# Tuning a minibinder against a Brevundimonas BLUF domain protein

The target is a BLUF domain-containing protein from Brevundimonas sp. Its site combines a helix face with a neighbouring loop and residues near the chain's end. A 93-residue minibinder was modelled against it, using a loop and two helices to make contact.

Target sequence: MTDLLRTVFVCKTAAAVGATTLSVAQILGASDRNNRRDHLTSIMLFHAGQVLQAVEGQRGDLDRLLTRLREDGRIQTLKVLATTPIPHRRFAAPAALCGLSDASVARRLDGRALDDLTAAEAEDMLASCIVAPAEAA

Starting binder: EEEEEEDDDYMTREELLKMLRALLKVMRRLRRAKEQGKISEKEFREKMYALLGAYRILFAFLRIIEGGGEDYYEIFDDKDDFKFFEEIEEEFR

All structures and binding changes here are computational predictions, not observations. Each step was compared with the working design, the best binder up to that point. Substitutions always refer to the binder.

## 1. Y10I + M11V + R56K

This combination weakened the modelled interaction and was dropped. In the binder's loop, Y10 had rested against target G99, L100 and V131 and hydrogen-bonded to the S128 backbone, while M11 touched target L97. Binder R56, in helix 2, had formed a salt bridge with target D32. The variant could not be placed reliably, and no single substitution can be blamed.

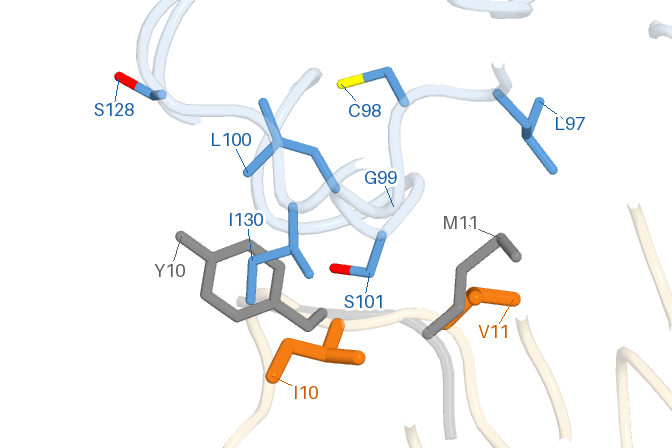
Y10I + M11V near target L97, G99, L100 and S128, with old side chains gray, new ones orange and target residues blue. Here and below, any dashes link polar atoms that lie close in one sampled model; the text goes by what most predictions agree on, which may be fewer bonds.

## 2. L58F

L58F left predicted affinity about the same and was not kept. The helix 2 leucine had only grazed target L97, whereas phenylalanine lay against both L28 and L97. Contacts also shifted in the binder's loop, with no net benefit.

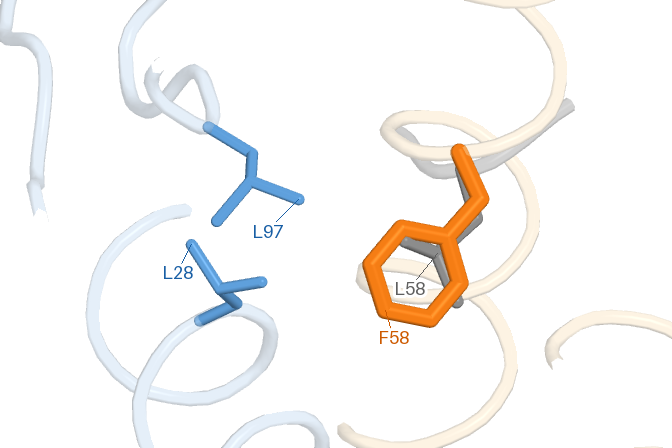
L58F beside target L28 and L97.

## 3. Y10M

The predicted effect of Y10M was negative, so tyrosine stayed. The binding geometry became uncertain. Methionine is hydrophobic but has neither a flat ring nor a hydroxyl, so it probably could not reproduce tyrosine's packing and its hydrogen bond to target S128.

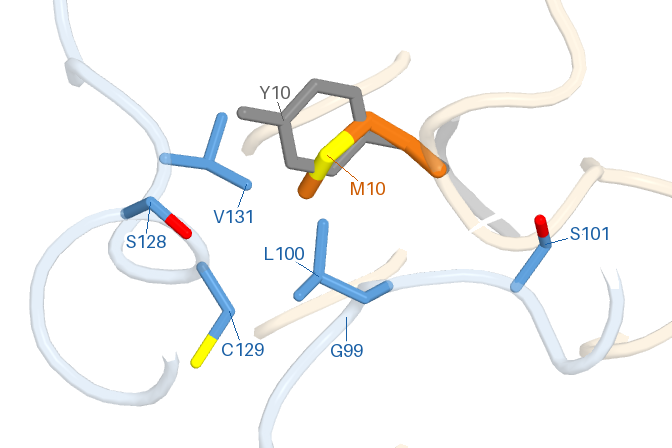
Y10M near target G99, L100, S128 and V131.

## 4. I57E

I57E was predicted to destabilize the complex greatly and was discarded. From helix 2, isoleucine had nestled against target L28, D32 and A95. Glutamate gave no dependable placement, plausibly because it brought a negative charge into a largely nonpolar patch beside the acidic D32.

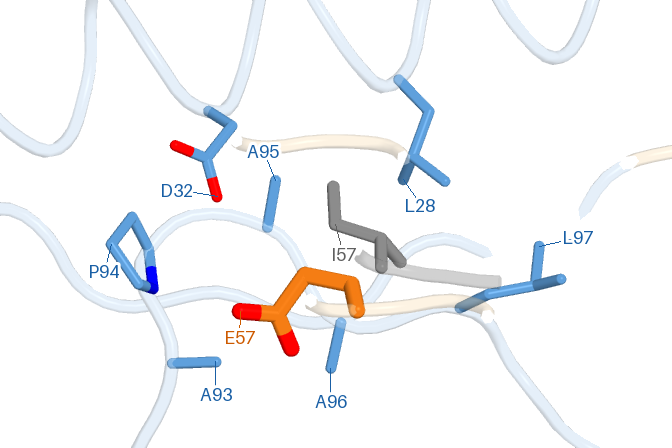
I57E among target L28, D32 and A95.

## 5. A22L

With A22L, the modelled interaction hardly changed, and alanine was retained. Leucine turned a glancing contact between helix 1 and target T21 into a fuller one, and binder D9 gained a salt bridge to target R108. Neither translated into an advantage.

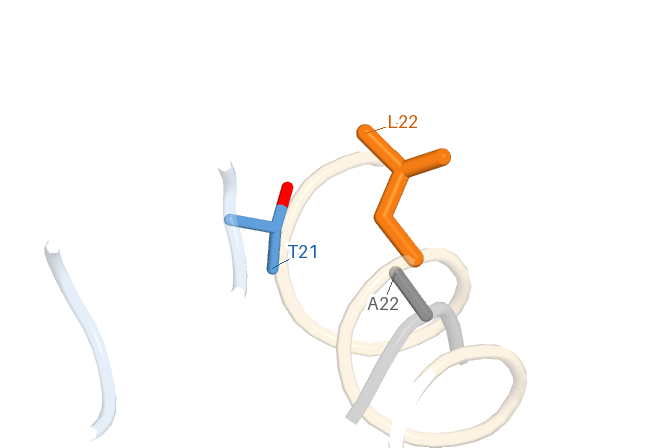
A22L next to target T21.

## 6. M11I + L51M + A54H

Together, these were expected to reduce affinity sharply and were set aside. Binder M11 had touched target L97 and paired backbones with G99. In helix 2, L51 had brushed target L22 and Q26, and A54 had sat against A25. No clear arrangement emerged for the variant. Histidine may have crowded the target helix, but its effect was not isolated.

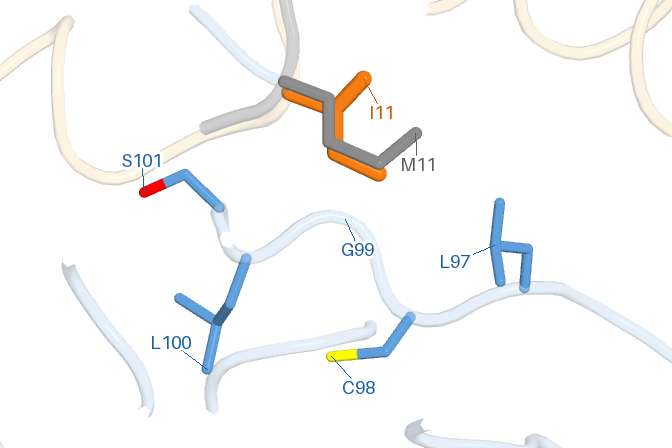
M11I near target L97, G99 and L100.

## 7. D8Y

D8Y had a neutral predicted effect and was not adopted. Both residues made the same hydrogen bond from the binder's loop to target S101. That bond used the binder's backbone, which may explain why the side chain mattered little.

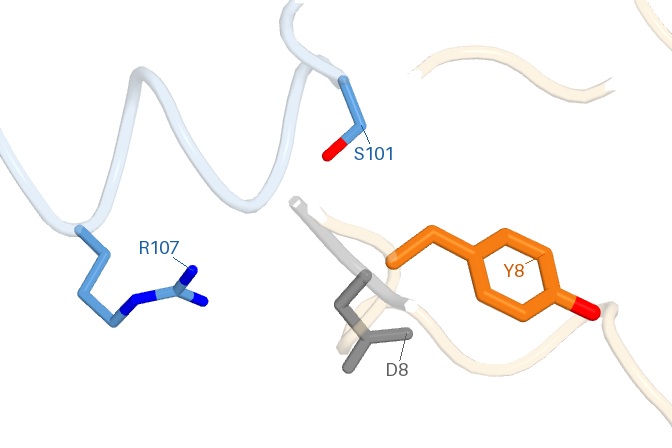
D8Y near target S101 and R107.

## 8. I57D

The modelled interaction became far weaker with I57D, which was rejected. Like glutamate, aspartate left the binder without a reliable position. Both acids fared badly despite their different lengths, suggesting that negative charge was a poor replacement for hydrophobic contact with target L28 and A95.

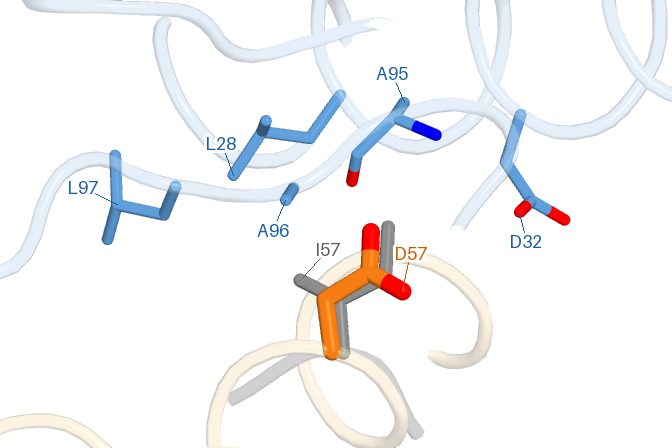
I57D among target L28, D32 and A95.

## 9. R56Y

Predicted affinity held level with R56Y, and the working design stood. Arginine had paired with target D32 but also lay near the positive R36. Tyrosine made no lasting target contact, while binder F61 gained one with target V131. The lost attraction may have been offset by the lost repulsion.

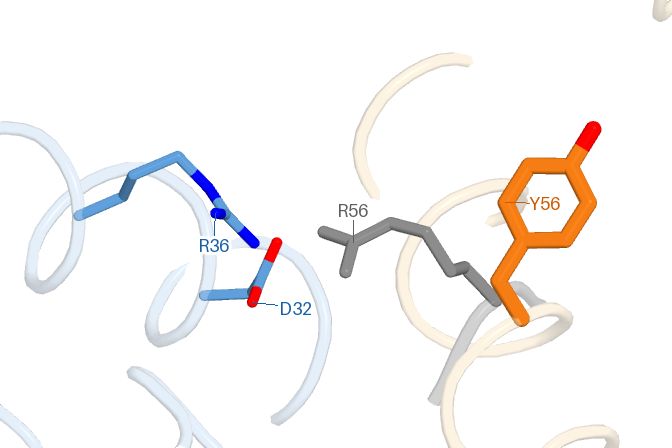
R56Y near target D32 and R36.

## 10. Y10W

Y10W was predicted to destabilize the complex and went no further. The model could not settle on a binding arrangement. Tryptophan is aromatic, but bulkier and without a hydroxyl. Together with Y10M, this suggested a need for tyrosine's particular shape or its bond to target S128.

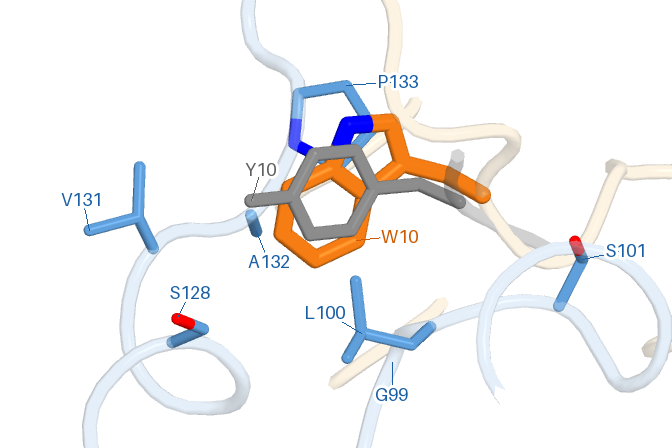
Y10W near target L100, S128 and V131.

## 11. G53R

G53R made little difference to the modelled interaction and was left out. Glycine in helix 2 had skimmed target G29. Arginine reached G29 and R33 and formed a salt bridge with D32, but approached target R36. As at position 56, opposing charge effects may have cancelled.

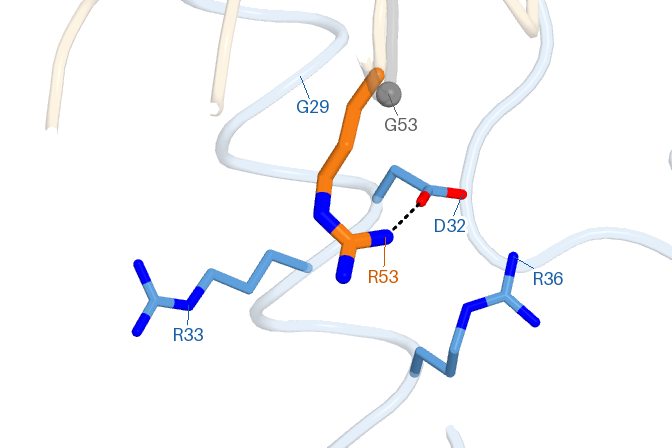
G53R near target G29, D32, R33 and R36.

## 12. D8G + D9E + L23F

This set was expected to leave affinity essentially unchanged and was not carried forward. Binder G8 and E9 preserved the backbone bonds to target S101. E9 also kept the salt bridge to target R107 and reached L100, S104 and R108. In helix 1, F23 leaned on target T21 and A25, where leucine had only brushed A25. The added contacts do not explain the flat result.

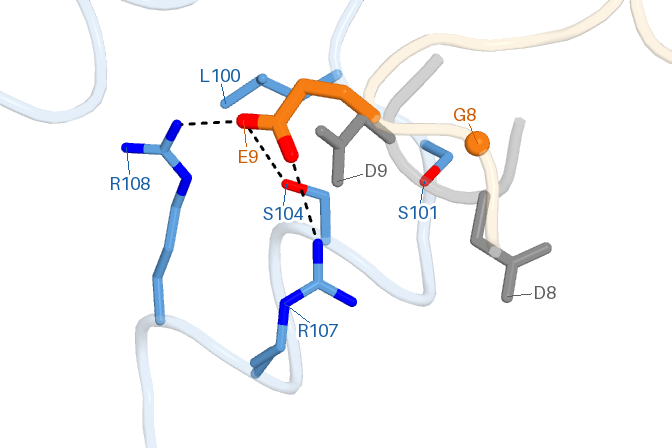
D8G + D9E near target L100, S101, S104, R107 and R108.

## 13. A50T + F61Y + L62F

These helix 2 substitutions strengthened the modelled interaction, and all entered the working design. T50 kept alanine's contact with target G29 and added Q26. Y61 still lay against target G99, now also hydrogen-bonding to its backbone and touching V131. Position 62 had no persistent target contact before or after, and binder V26 lost touch with target L22. The new hydroxyl bond may have helped, but the gain belonged to the set.

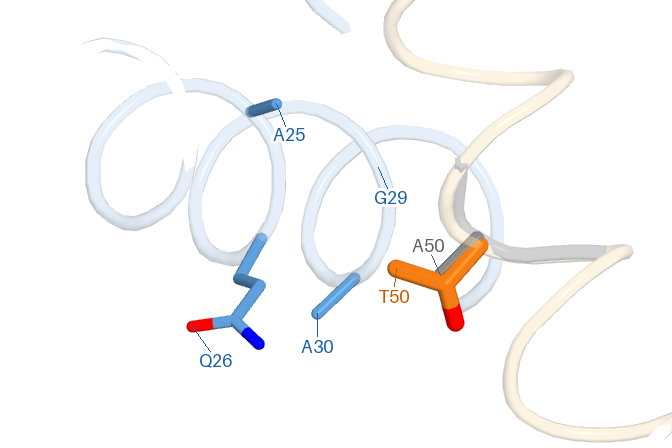
A50T beside target Q26, G29 and A30.

## 14. A54G

A54G was expected to enhance affinity greatly and was carried forward. Alanine had pressed against target A25, while glycine only skimmed A25, L28 and G29. Elsewhere, binder L23 reached target T21 and binder T50 reached A30, although binder Y61 lost target V131. Glycine usually costs helix stability, but removing the methyl group here probably let the helices sit closer.

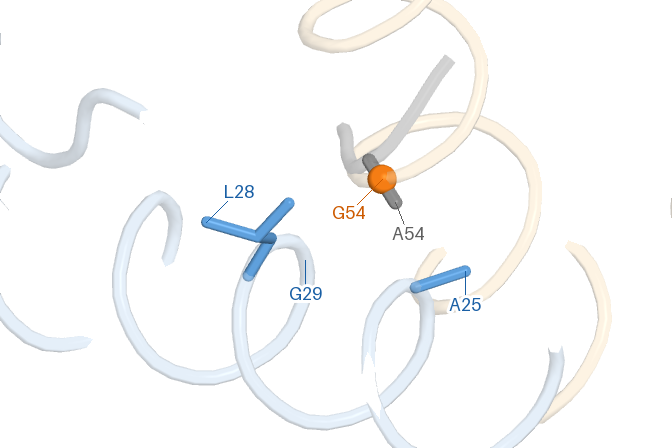
A54G facing target A25, L28 and G29.

## 15. L58R

The predicted effect of L58R was strongly negative, so leucine remained. It had now been resting against target L28, and with arginine the model found no trustworthy complex. Burying a long, charged side chain in this hydrophobic patch was probably costly.

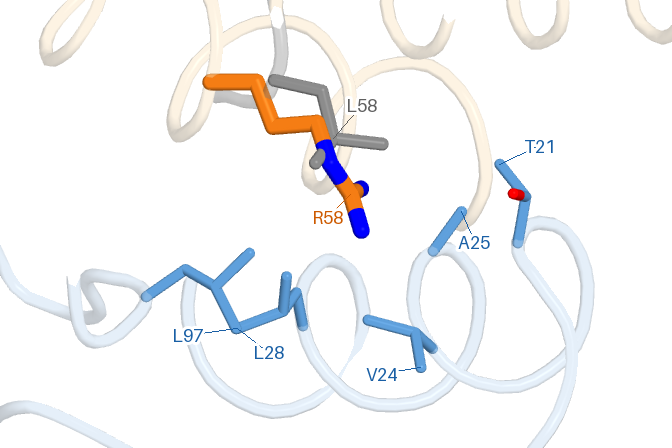
L58R near target A25, L28 and L97.

## 16. L58I

L58I was predicted to stabilize the complex and joined the working design. Isoleucine maintained the contact with target L28 and added A25. Branching closer to the backbone, it may have fitted the helix face better. Phenylalanine had been neutral in an earlier background, suggesting that shape mattered alongside hydrophobicity.

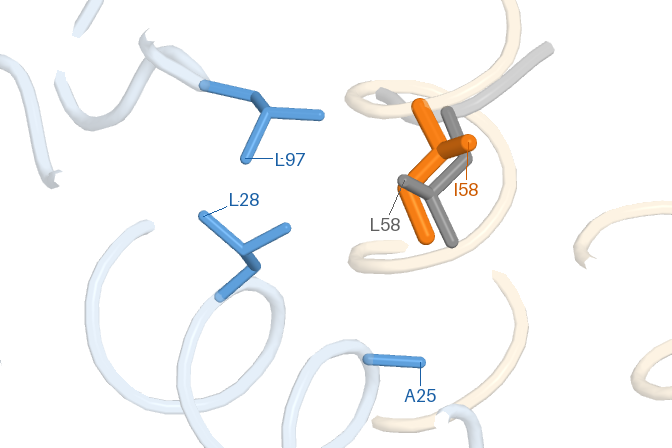
L58I beside target A25, L28 and L97.

## 17. D9N

D9N barely altered predicted affinity, and aspartate was kept. The loop's backbone pairing with target S101 survived, while the salt bridge to target R107 became a hydrogen bond. A negative charge therefore seemed dispensable here.

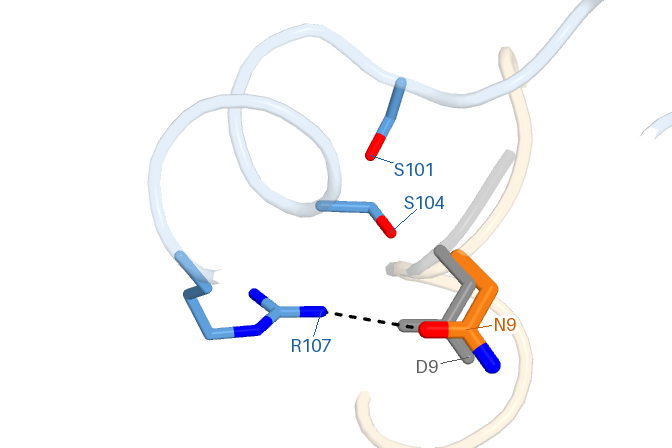
D9N near target S101, S104 and R107.

## The resulting design

The best design came from step 16 and carried A50T + A54G + L58I + F61Y + L62F. Its modelled interaction was far stronger than the starting binder's, and its interface was predicted with confidence.

Final binder: EEEEEEDDDYMTREELLKMLRALLKVMRRLRRAKEQGKISEKEFREKMYTLLGGYRIIFAYFRIIEGGGEDYYEIFDDKDDFKFFEEIEEEFR

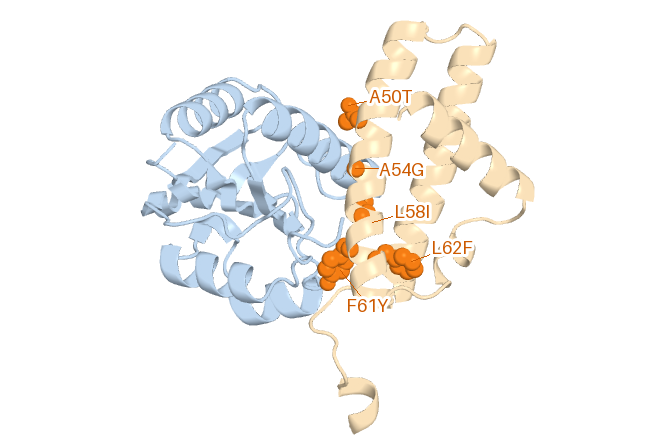
The final complex, with the target pale blue, the binder pale orange and side chains that differ from the start as orange spheres.

## What the target wants from a binder

The predictions favored a close, largely hydrophobic fit between binder helix 2 and the target helix. That meant glycine at 54, opposite target A25 and G29, and isoleucines at 57 and 58, against target L28. Binder T50, hydrogen-bonded to target R33 in the final model, and Y61, against target L97 and G99, completed this face, though their benefit was shown only jointly with F62.

In the binder's loop, the predictions favored tyrosine at 10, which finally touched target L100 and I130 and bonded to the S128 backbone. Binder positions 8, 9 and 11 supplied backbone hydrogen bonds to target S101 and G99, and 8 and 9 tolerated other side chains.

The models argued against acids at binder position 57, arginine at 58, and methionine or tryptophan at 10. Extra contacts or salt bridges around the edges brought no predicted gain.